# Side-chain replacements in a nanobody against a UPF0102 protein

The target was the UPF0102 protein UT82_C0016G0015 from the Parcubacteria group, or possibly one domain of it. Its site comprised a short helical stretch, the face of several strands and nearby loops, including the C-terminal tail.

Target sequence: MNKYVGRRGEEIAADFLREKGYKIIEMNWKPASIPGAGELDIVAKRGEDFVFVEVKAMSVNDLSRAQSRDTFYPEDHFNSAKARKTLRAARLWLSENKFLDKPWQIDLITVDFDSGGSSNIKHYEQAVLG

Starting nanobody: QVKLEESGGGSVQTGGSLRLTCAASGRTSSINIMGWFRQAPGKEREFVSGILWSTGSTGYADSVKGRFTISRDNAKNTVDLQMNSLKPEDTAIYYCAALALDPGGRGAGFLVYWGQGTQVTVSS

Co-folded model of the target and the binder:
């Protein structure tokens, strides 16, 4: 099952980024010219750097689906195939906006919800190296 | 990497209680979720309980709800499973598990780390 981030998780991540001084440029962007090229959850900027942020809501269910098993759960985790689609979408966004020559990176934000509706966030900068 | 060590297993009669502890060491800052699985002889390993490391939000398998309580101690990097009202069907090897972000490779991924297990035996 693909773990999808609900609109609440993405808005929480965007607010977190704003509080850290990021400017939010886009949310839930898709390349118009190439169907299936991937998606960008959040496009942000910090200074001169563009930051493409993938957002994942964490739950105990992410552990409960574990088997006695290995490194990745493709439907629930940011993986190599997802990373390549995100990289492609990021490059398309940069190209459409004429920013291909600007510094950029891809980050991951995980959002943990408790039973009371409070949330906790971990921000993994440069989660995709490349 | 993350290393997990379980303790507290043993034998108890039906209706009794046990408390399991799992201690995490190594790259514990990368842990997102900790929890417990169990495996009875001839059966597949099954989820028992889990807790989100940062928020303390918990989850339980239906078969243990109301009887088992998971808790964490972030300062000690431990997770406890208090098991009350034990039944013979709770007999199993109990494994601690941790879901943690793996920074290796070209992209972010999550690993599940496993302890070696501790035996819980509930007699009639």
């Amino acid at each position: 099952m693909n773990k999808y981030v609900g609109r609440r998780g993405e808005e929480i991540a965007a607010d977190f980024l704003r509080e850290k001084g990021y400017k939010i440029i886009e949310m839930n962007w898709k390349p118009a010219s190439i169907p299936g090229a991937g998606e960008l959850d959040i496009v942000a900027k910090r200074g001169e750097d563009f930051v493409f942020v993938e957002v994942k809501a964490m739950s105990v269910n992410d552990l409960s689906r574990a088997q006695s098993r290995d490194t990745f759960y493709p439907e629930d985790h940011f993986n190599s195939a997802k990373a390549r689609k995100t990289l492609r979408a990021a490059r398309l966004w940069l190209s459409e906006n004429k920013f291909l020559d600007k510094p950029w990176q891809i980050d991951l934000i995980t959002v943990d919800f408790d039973s009371g509706g409070s949330s906790n966030i971990k921000h993994y900068e440069q989660a995709v190296l490349g | 990497q993350v290393k997990l060590e379980e303790s507290g297993g043993g034998s108890v009669q039906t209706g009794g209680s046990l408390r399991l502890t799992c201690a995490a060491s190594g790259r514990t800052s990368s842990i997102n979720i900790m929890g417990w699985f169990r495996q009875a002889p001839g059966k597949e390993r099954e989820f028992v309980s889990g807790i989100l490391w940062s928020t303390g939000s918990t989850g339980y398998a239906d078969s243990v709800k109301g009887r088992f309580t998971i808790s964490r101690d972030n300062a000690k990097n431990t997770v406890d499973l208090q098991m009350n009202s034990l039944k013979p069907e709770d007999t199993a090897i109990y494994y601690c598990a941790a879901l943690a972000l793996d920074p290796g490779g070209r992209g972010a991924g999550f690993l599940v780390y496993w302890g070696q297990g501790t035996q819980v035996t509930v007699s009639s």

All structures and binding outcomes here were predicted by computer, and none was measured. Residues are numbered sequentially along each chain, without an antibody scheme, and belong to the nanobody unless assigned to the target. Each mutant was made from, and compared with, the best design so far, called the incumbent.

## Gly109 to Tyr, Phe110 to Trp, Leu111 to Ile

With tyrosine in place of Gly109, tryptophan in place of Phe110 and isoleucine in place of Leu111, all in CDR3, computed binding went up. Phe110 had rested on the target's Met58 and His77, whereas Trp110 lay against its Met58 and Phe78. Tyr109 only grazed the target, and Ile111 lost leucine's contact with target Thr71. The larger indole plausibly suited its nonpolar neighbours, although no replacement was tested alone. This mutant became the incumbent.

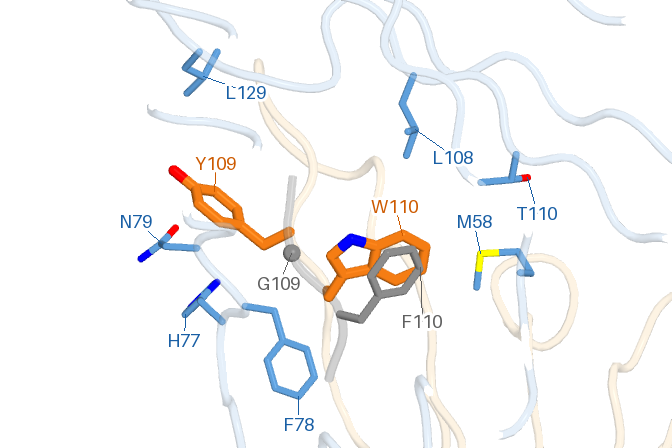
Trp110 and Tyr109 near target Met58, His77, Phe78 and Asn79, with old side chains gray, new ones orange and target residues blue. Throughout, dashed lines are the polar contacts of just the one model drawn; the text follows the consensus of the predictions, so the two can differ.

## Leu99 to Gly, Ile111 to Val, Tyr113 to Thr

A CDR3 mutant with glycine in place of Leu99, valine in place of Ile111 and threonine in place of Tyr113 scored far below the incumbent. No reliable complex was predicted. Of the original residues, only Leu99 had made steady contact, with the target's Asp62 and Leu63, so losing its side chain was the likeliest cause.

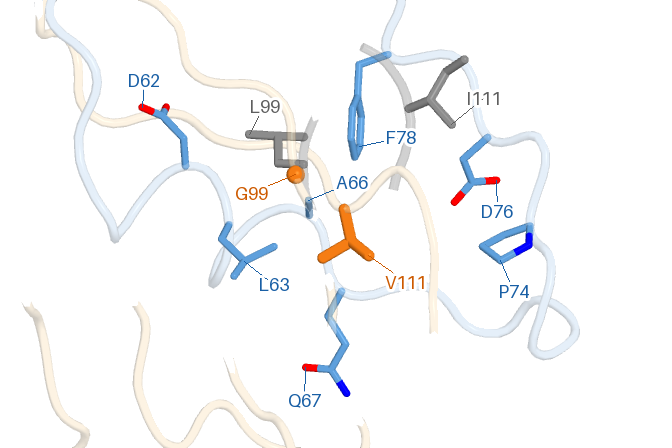
Gly99 and Val111, overlaid on the incumbent's pose, near target Asp62, Leu63 and Ala66.

## Ser29 to Asp, Ser57 to Gly, Trp110 to Asp

Aspartate in place of Ser29 (CDR1), glycine in place of Ser57 (CDR2) and aspartate in place of Trp110 sent computed binding sharply down. The binding mode became uncertain. Ser29 had only brushed target Lys122, but Ser57 had hydrogen-bonded to the backbone of target Phe113. Trading the indole for a charge beside target Met58 and Phe78 may also have been costly.

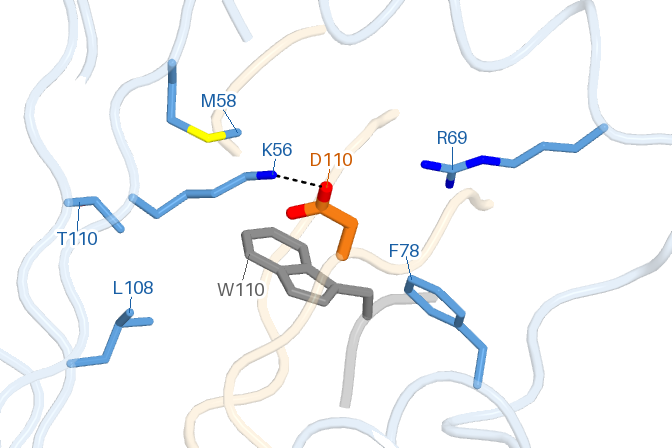
Aspartate in place of Trp110, with target Met58, Phe78, Leu108 and Thr110.

## Asn32 to Phe, Gly107 to Ala

The mutant with phenylalanine in place of Asn32 (CDR1) and alanine in place of Gly107 (CDR3) scored above the incumbent and succeeded it. Asn32 had touched the target's Met58 and hydrogen-bonded to its Tyr124. Phe32 gave up that bond but lay across target Met58, Thr110, Lys122 and Tyr124.

Where glycine had only skimmed the tail, Ala107 settled against target Val128. Arg106 gained a backbone hydrogen bond with target Leu129, while Ser57 lost its bond. Added nonpolar contact probably outweighed the losses, though the credit could not be divided between the replacements.

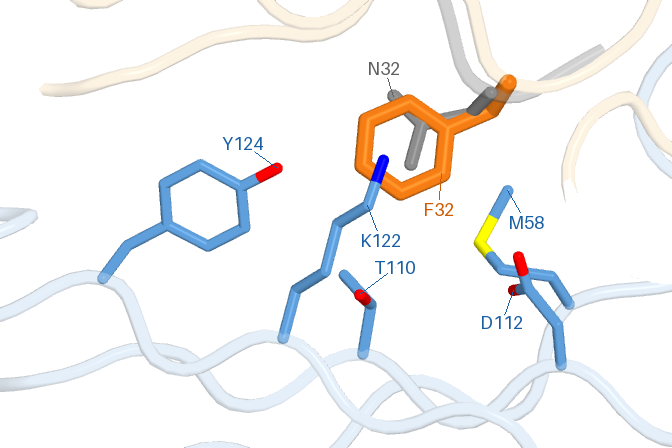
Phenylalanine in place of Asn32, with target Met58, Thr110, Lys122 and Tyr124.

## Ser57 to Thr, Leu99 to Tyr

Computed binding fell steeply with threonine in place of Ser57 and tyrosine in place of Leu99. The nanobody could not be placed with confidence. Ser57 had been a marginal contact in the incumbent, whereas Leu99 had nestled against target Asp62, Tyr73 and His77, making it the stronger suspect.

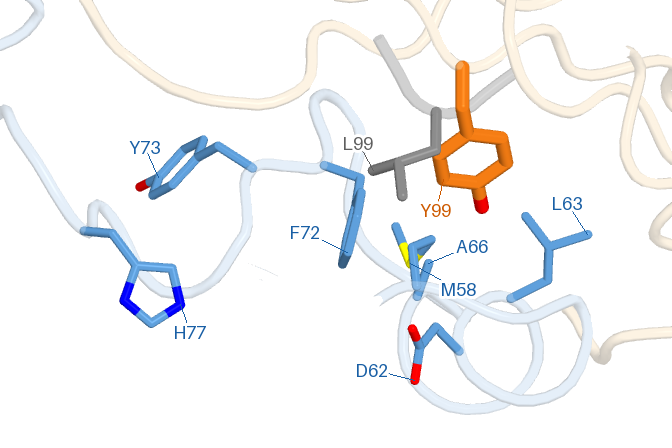
Tyrosine in place of Leu99, with target Asp62, Phe72, Tyr73 and His77.

## Leu99 to Tyr

Tyrosine in place of Leu99, on its own, scored far below the incumbent. Again no dependable pose emerged, so this replacement could have accounted for the preceding result. The long, rigid ring probably did not fit the space leucine had occupied beside the target's helical stretch.

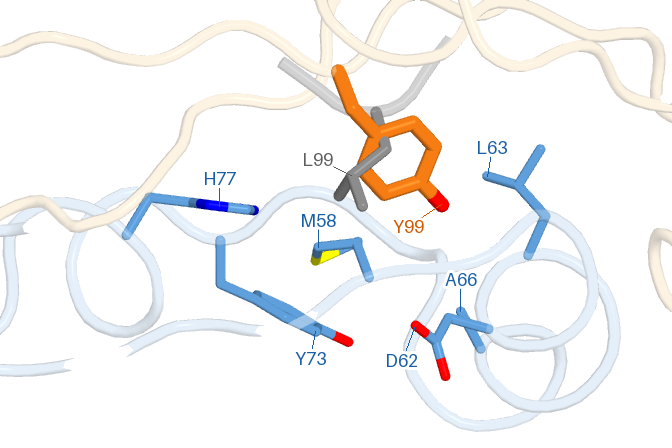
Tyrosine in place of Leu99, with target Asp62, Leu63, Tyr73 and His77.

## Leu99 to Met, Arg106 to Pro, Ile111 to Leu

With methionine in place of Leu99, proline in place of Arg106 and leucine in place of Ile111, computed binding dropped a long way. The complex was poorly defined. Arg106 had formed hydrogen bonds to the backbone of target Leu129 and Gly130, and proline has no amide hydrogen to donate. Methionine may also have fitted less well than branched leucine, while Ile111 had contributed little contact.

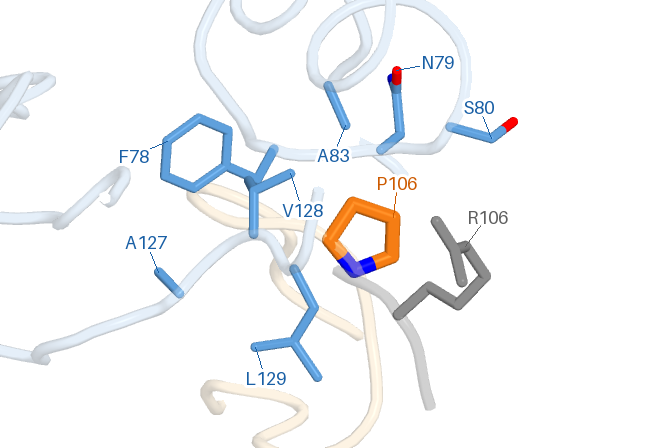
Proline in place of Arg106, overlaid on the incumbent's pose, near target Ala127, Val128 and Leu129.

## Ala108 to Pro, Tyr109 to Glu

Proline in place of Ala108 and glutamate in place of Tyr109, both in CDR3, scored about level with the incumbent, which was retained. Pro108 lost alanine's backbone hydrogen bond with target Ala127 but leaned on that residue and on target Phe78. Glu109 touched target Phe72, as tyrosine had. The new packing may have offset the lost bond.

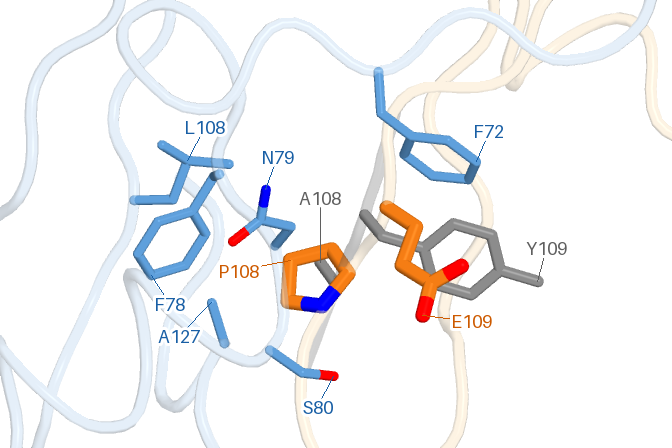
Pro108 and Glu109, with target Phe72, Phe78 and Ala127.

## Ser29 to Thr, Ile33 to Leu

A CDR1 mutant carrying threonine in place of Ser29 and leucine in place of Ile33 scored far below the incumbent. It yielded no convincing pose. Ser29 had been peripheral, while Ile33 had sat against target Leu63. Side-chain shape may have mattered there, but the contacts did not explain so large a fall.

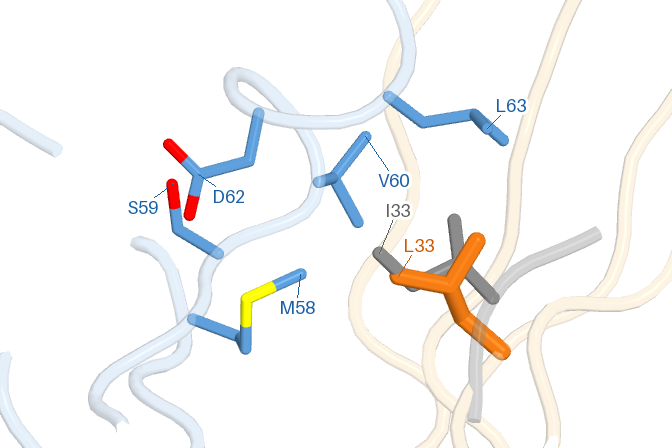
Leucine in place of Ile33, with target Met58, Val60 and Leu63.

## Ile33 to Tyr, Val112 to Ile

Tyrosine in place of Ile33 and isoleucine in place of Val112 (CDR3) drove computed binding far down. The prediction settled on no clear arrangement. Both original residues had pressed on target Leu63, and Val112 also on target Ala66, so either larger side chain could have crowded this patch.

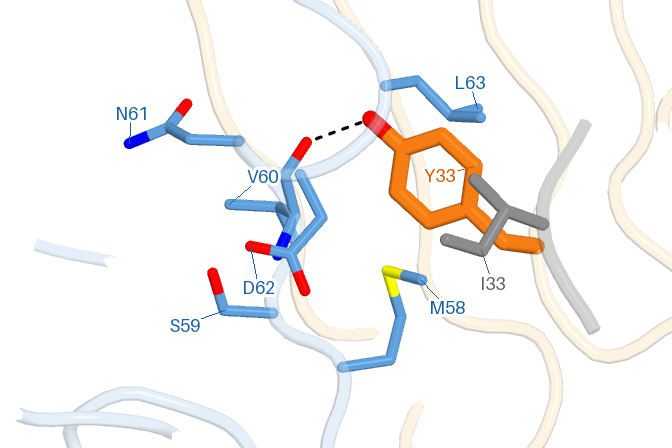
Tyrosine in place of Ile33, with target Val60, Asp62 and Leu63.

## Thr55 to Ile

With isoleucine in place of Thr55 in CDR2, computed binding went up. Threonine had contacted target Asp112, Phe113 and Asp114 and hydrogen-bonded to the backbone of that phenylalanine. Isoleucine gave up the bond, kept the packing and reached target Ser119 as well. This lone replacement suggested that covering the strands was worth more here than a hydroxyl group. The mutant became the incumbent.

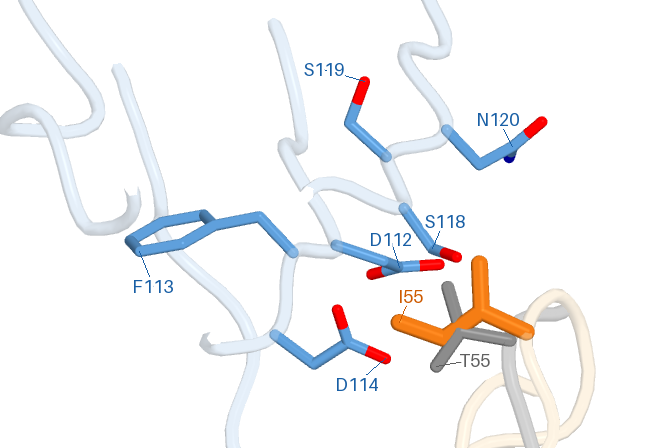
Isoleucine in place of Thr55, with target Asp112, Phe113, Asp114 and Ser119.

## Ile33 to Val, Ser54 to Asp

The mutant with valine in place of Ile33 and aspartate in place of Ser54 (CDR2) scored far below the incumbent. Val33 still touched target Leu63 but no longer reached target Val60. Ser54 had hydrogen-bonded to target Asp112, and Asp54 instead brought a like charge close to it. A new salt bridge to target Lys122 and a hydrogen bond to target Asn120 apparently could not compensate for the repulsion, the thinner packing or both.

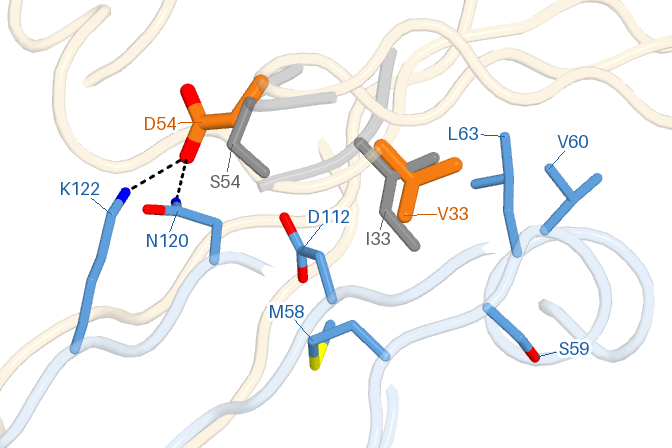
Val33 and Asp54, with target Val60, Leu63, Asp112, Asn120 and Lys122.

## Ser57 to Gly, Ala108 to Pro, Tyr109 to Pro

Computed binding went down heavily with glycine in place of Ser57 and proline in place of both Ala108 and Tyr109. Positions 57 and 109 touched the target only lightly, before and after. Pro108 lost the backbone bond to target Ala127 and took over Ala107's contact with target Val128, while Phe32 and Leu101 also lost contacts. Since Pro108 had been tolerated beside glutamate, consecutive prolines may have distorted CDR3, although Gly57 could not be excluded.

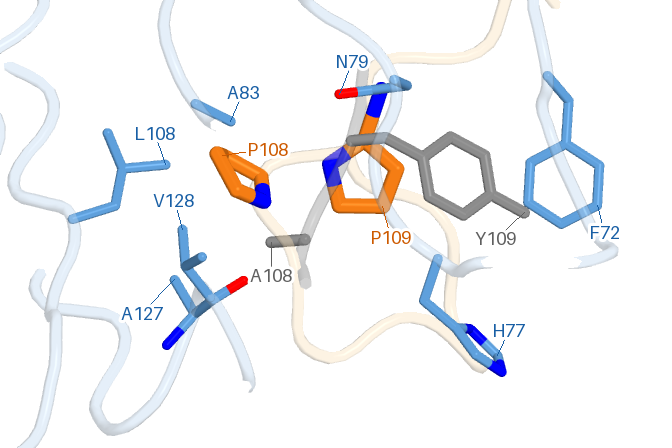
Pro108 and Pro109, with target Asn79, Ala127 and Val128.

## Leu101 to Asn, Arg106 to Ile

Asparagine in place of Leu101 and isoleucine in place of Arg106, both in CDR3, scored far below the incumbent. No trustworthy complex resulted. Leu101 had covered target Leu108 and Tyr124, a surface ill suited to a polar amide. Isoleucine could in principle have kept the backbone bond to target Leu129, but its branching may have disturbed the loop.

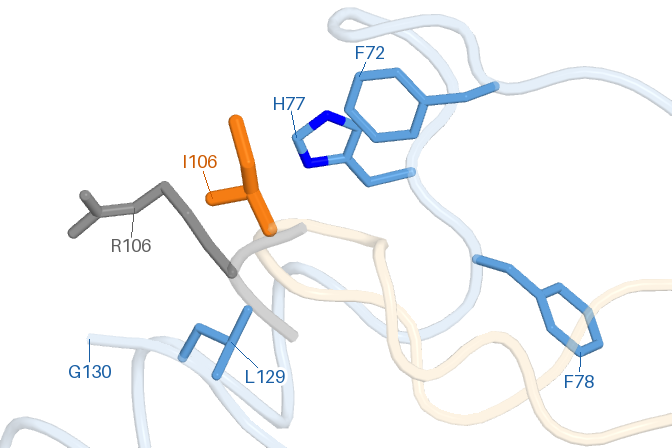
Isoleucine in place of Arg106, with target Phe78, Leu129 and Gly130.

## Leu52 to Asn, Ala97 to Trp

Asparagine in place of Leu52 (CDR2) and tryptophan in place of Ala97 (CDR3) sent computed binding far down. The nanobody's position was left unresolved. Leu52 had lain along target Met58, Ser59 and Val60, and Ala97 just within reach of target Leu63. Lost nonpolar contact or excess bulk could each have been responsible.

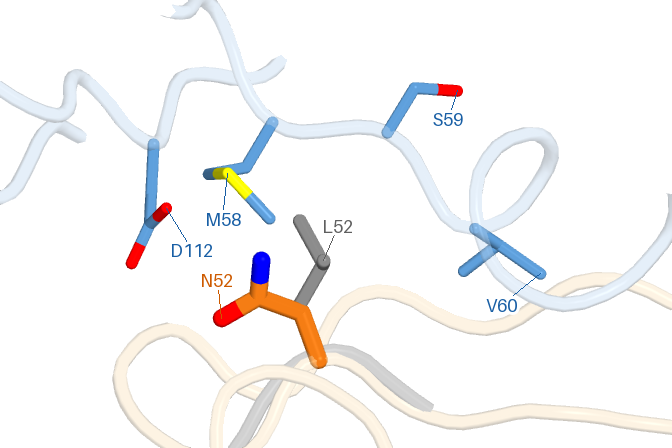
Asparagine in place of Leu52, overlaid on the incumbent's pose, near target Met58, Ser59 and Val60.

## The resulting design

The best design was the Ile55 mutant, which also carried Phe32, Ala107, Tyr109, Trp110 and Ile111. It scored far above the starting nanobody, with a confidently predicted interface.

Final nanobody: QVKLEESGGGSVQTGGSLRLTCAASGRTSSIFIMGWFRQAPGKEREFVSGILWSIGSTGYADSVKGRFTISRDNAKNTVDLQMNSLKPEDTAIYYCAALALDPGGRAAYWIVYWGQGTQVTVSS

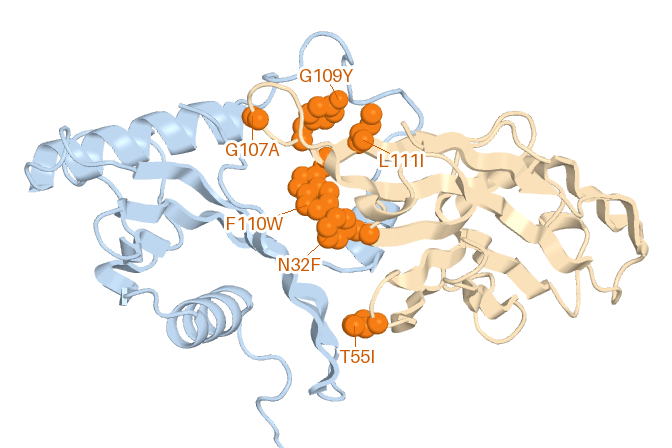
The final complex, with the target pale blue, the nanobody pale orange and side chains that differ from the start as orange spheres.

## What the predictions favored

The predictions favored broad nonpolar cover of the target's strands and Met58, supplied by aromatic rings at 32 and 110 and by Leu52, Ile55 and Leu101. The target's helical stretch appeared to need a close fit from branched Ile33, Leu99 and Val112, supported by framework Phe37 and Phe47. Small, neutral Ser54 suited target Asp112, while residues 106 to 108 held the target's tail through backbone hydrogen bonds and the packing of Ala107.

The clearest replacement to avoid was tyrosine at 99. Mutants with several replacements also argued, less directly, against other changes at 33 or 99, polar residues at 52, 101 or 110, negative charge at 54, bulk at 97, proline or isoleucine at 106, and consecutive prolines in CDR3.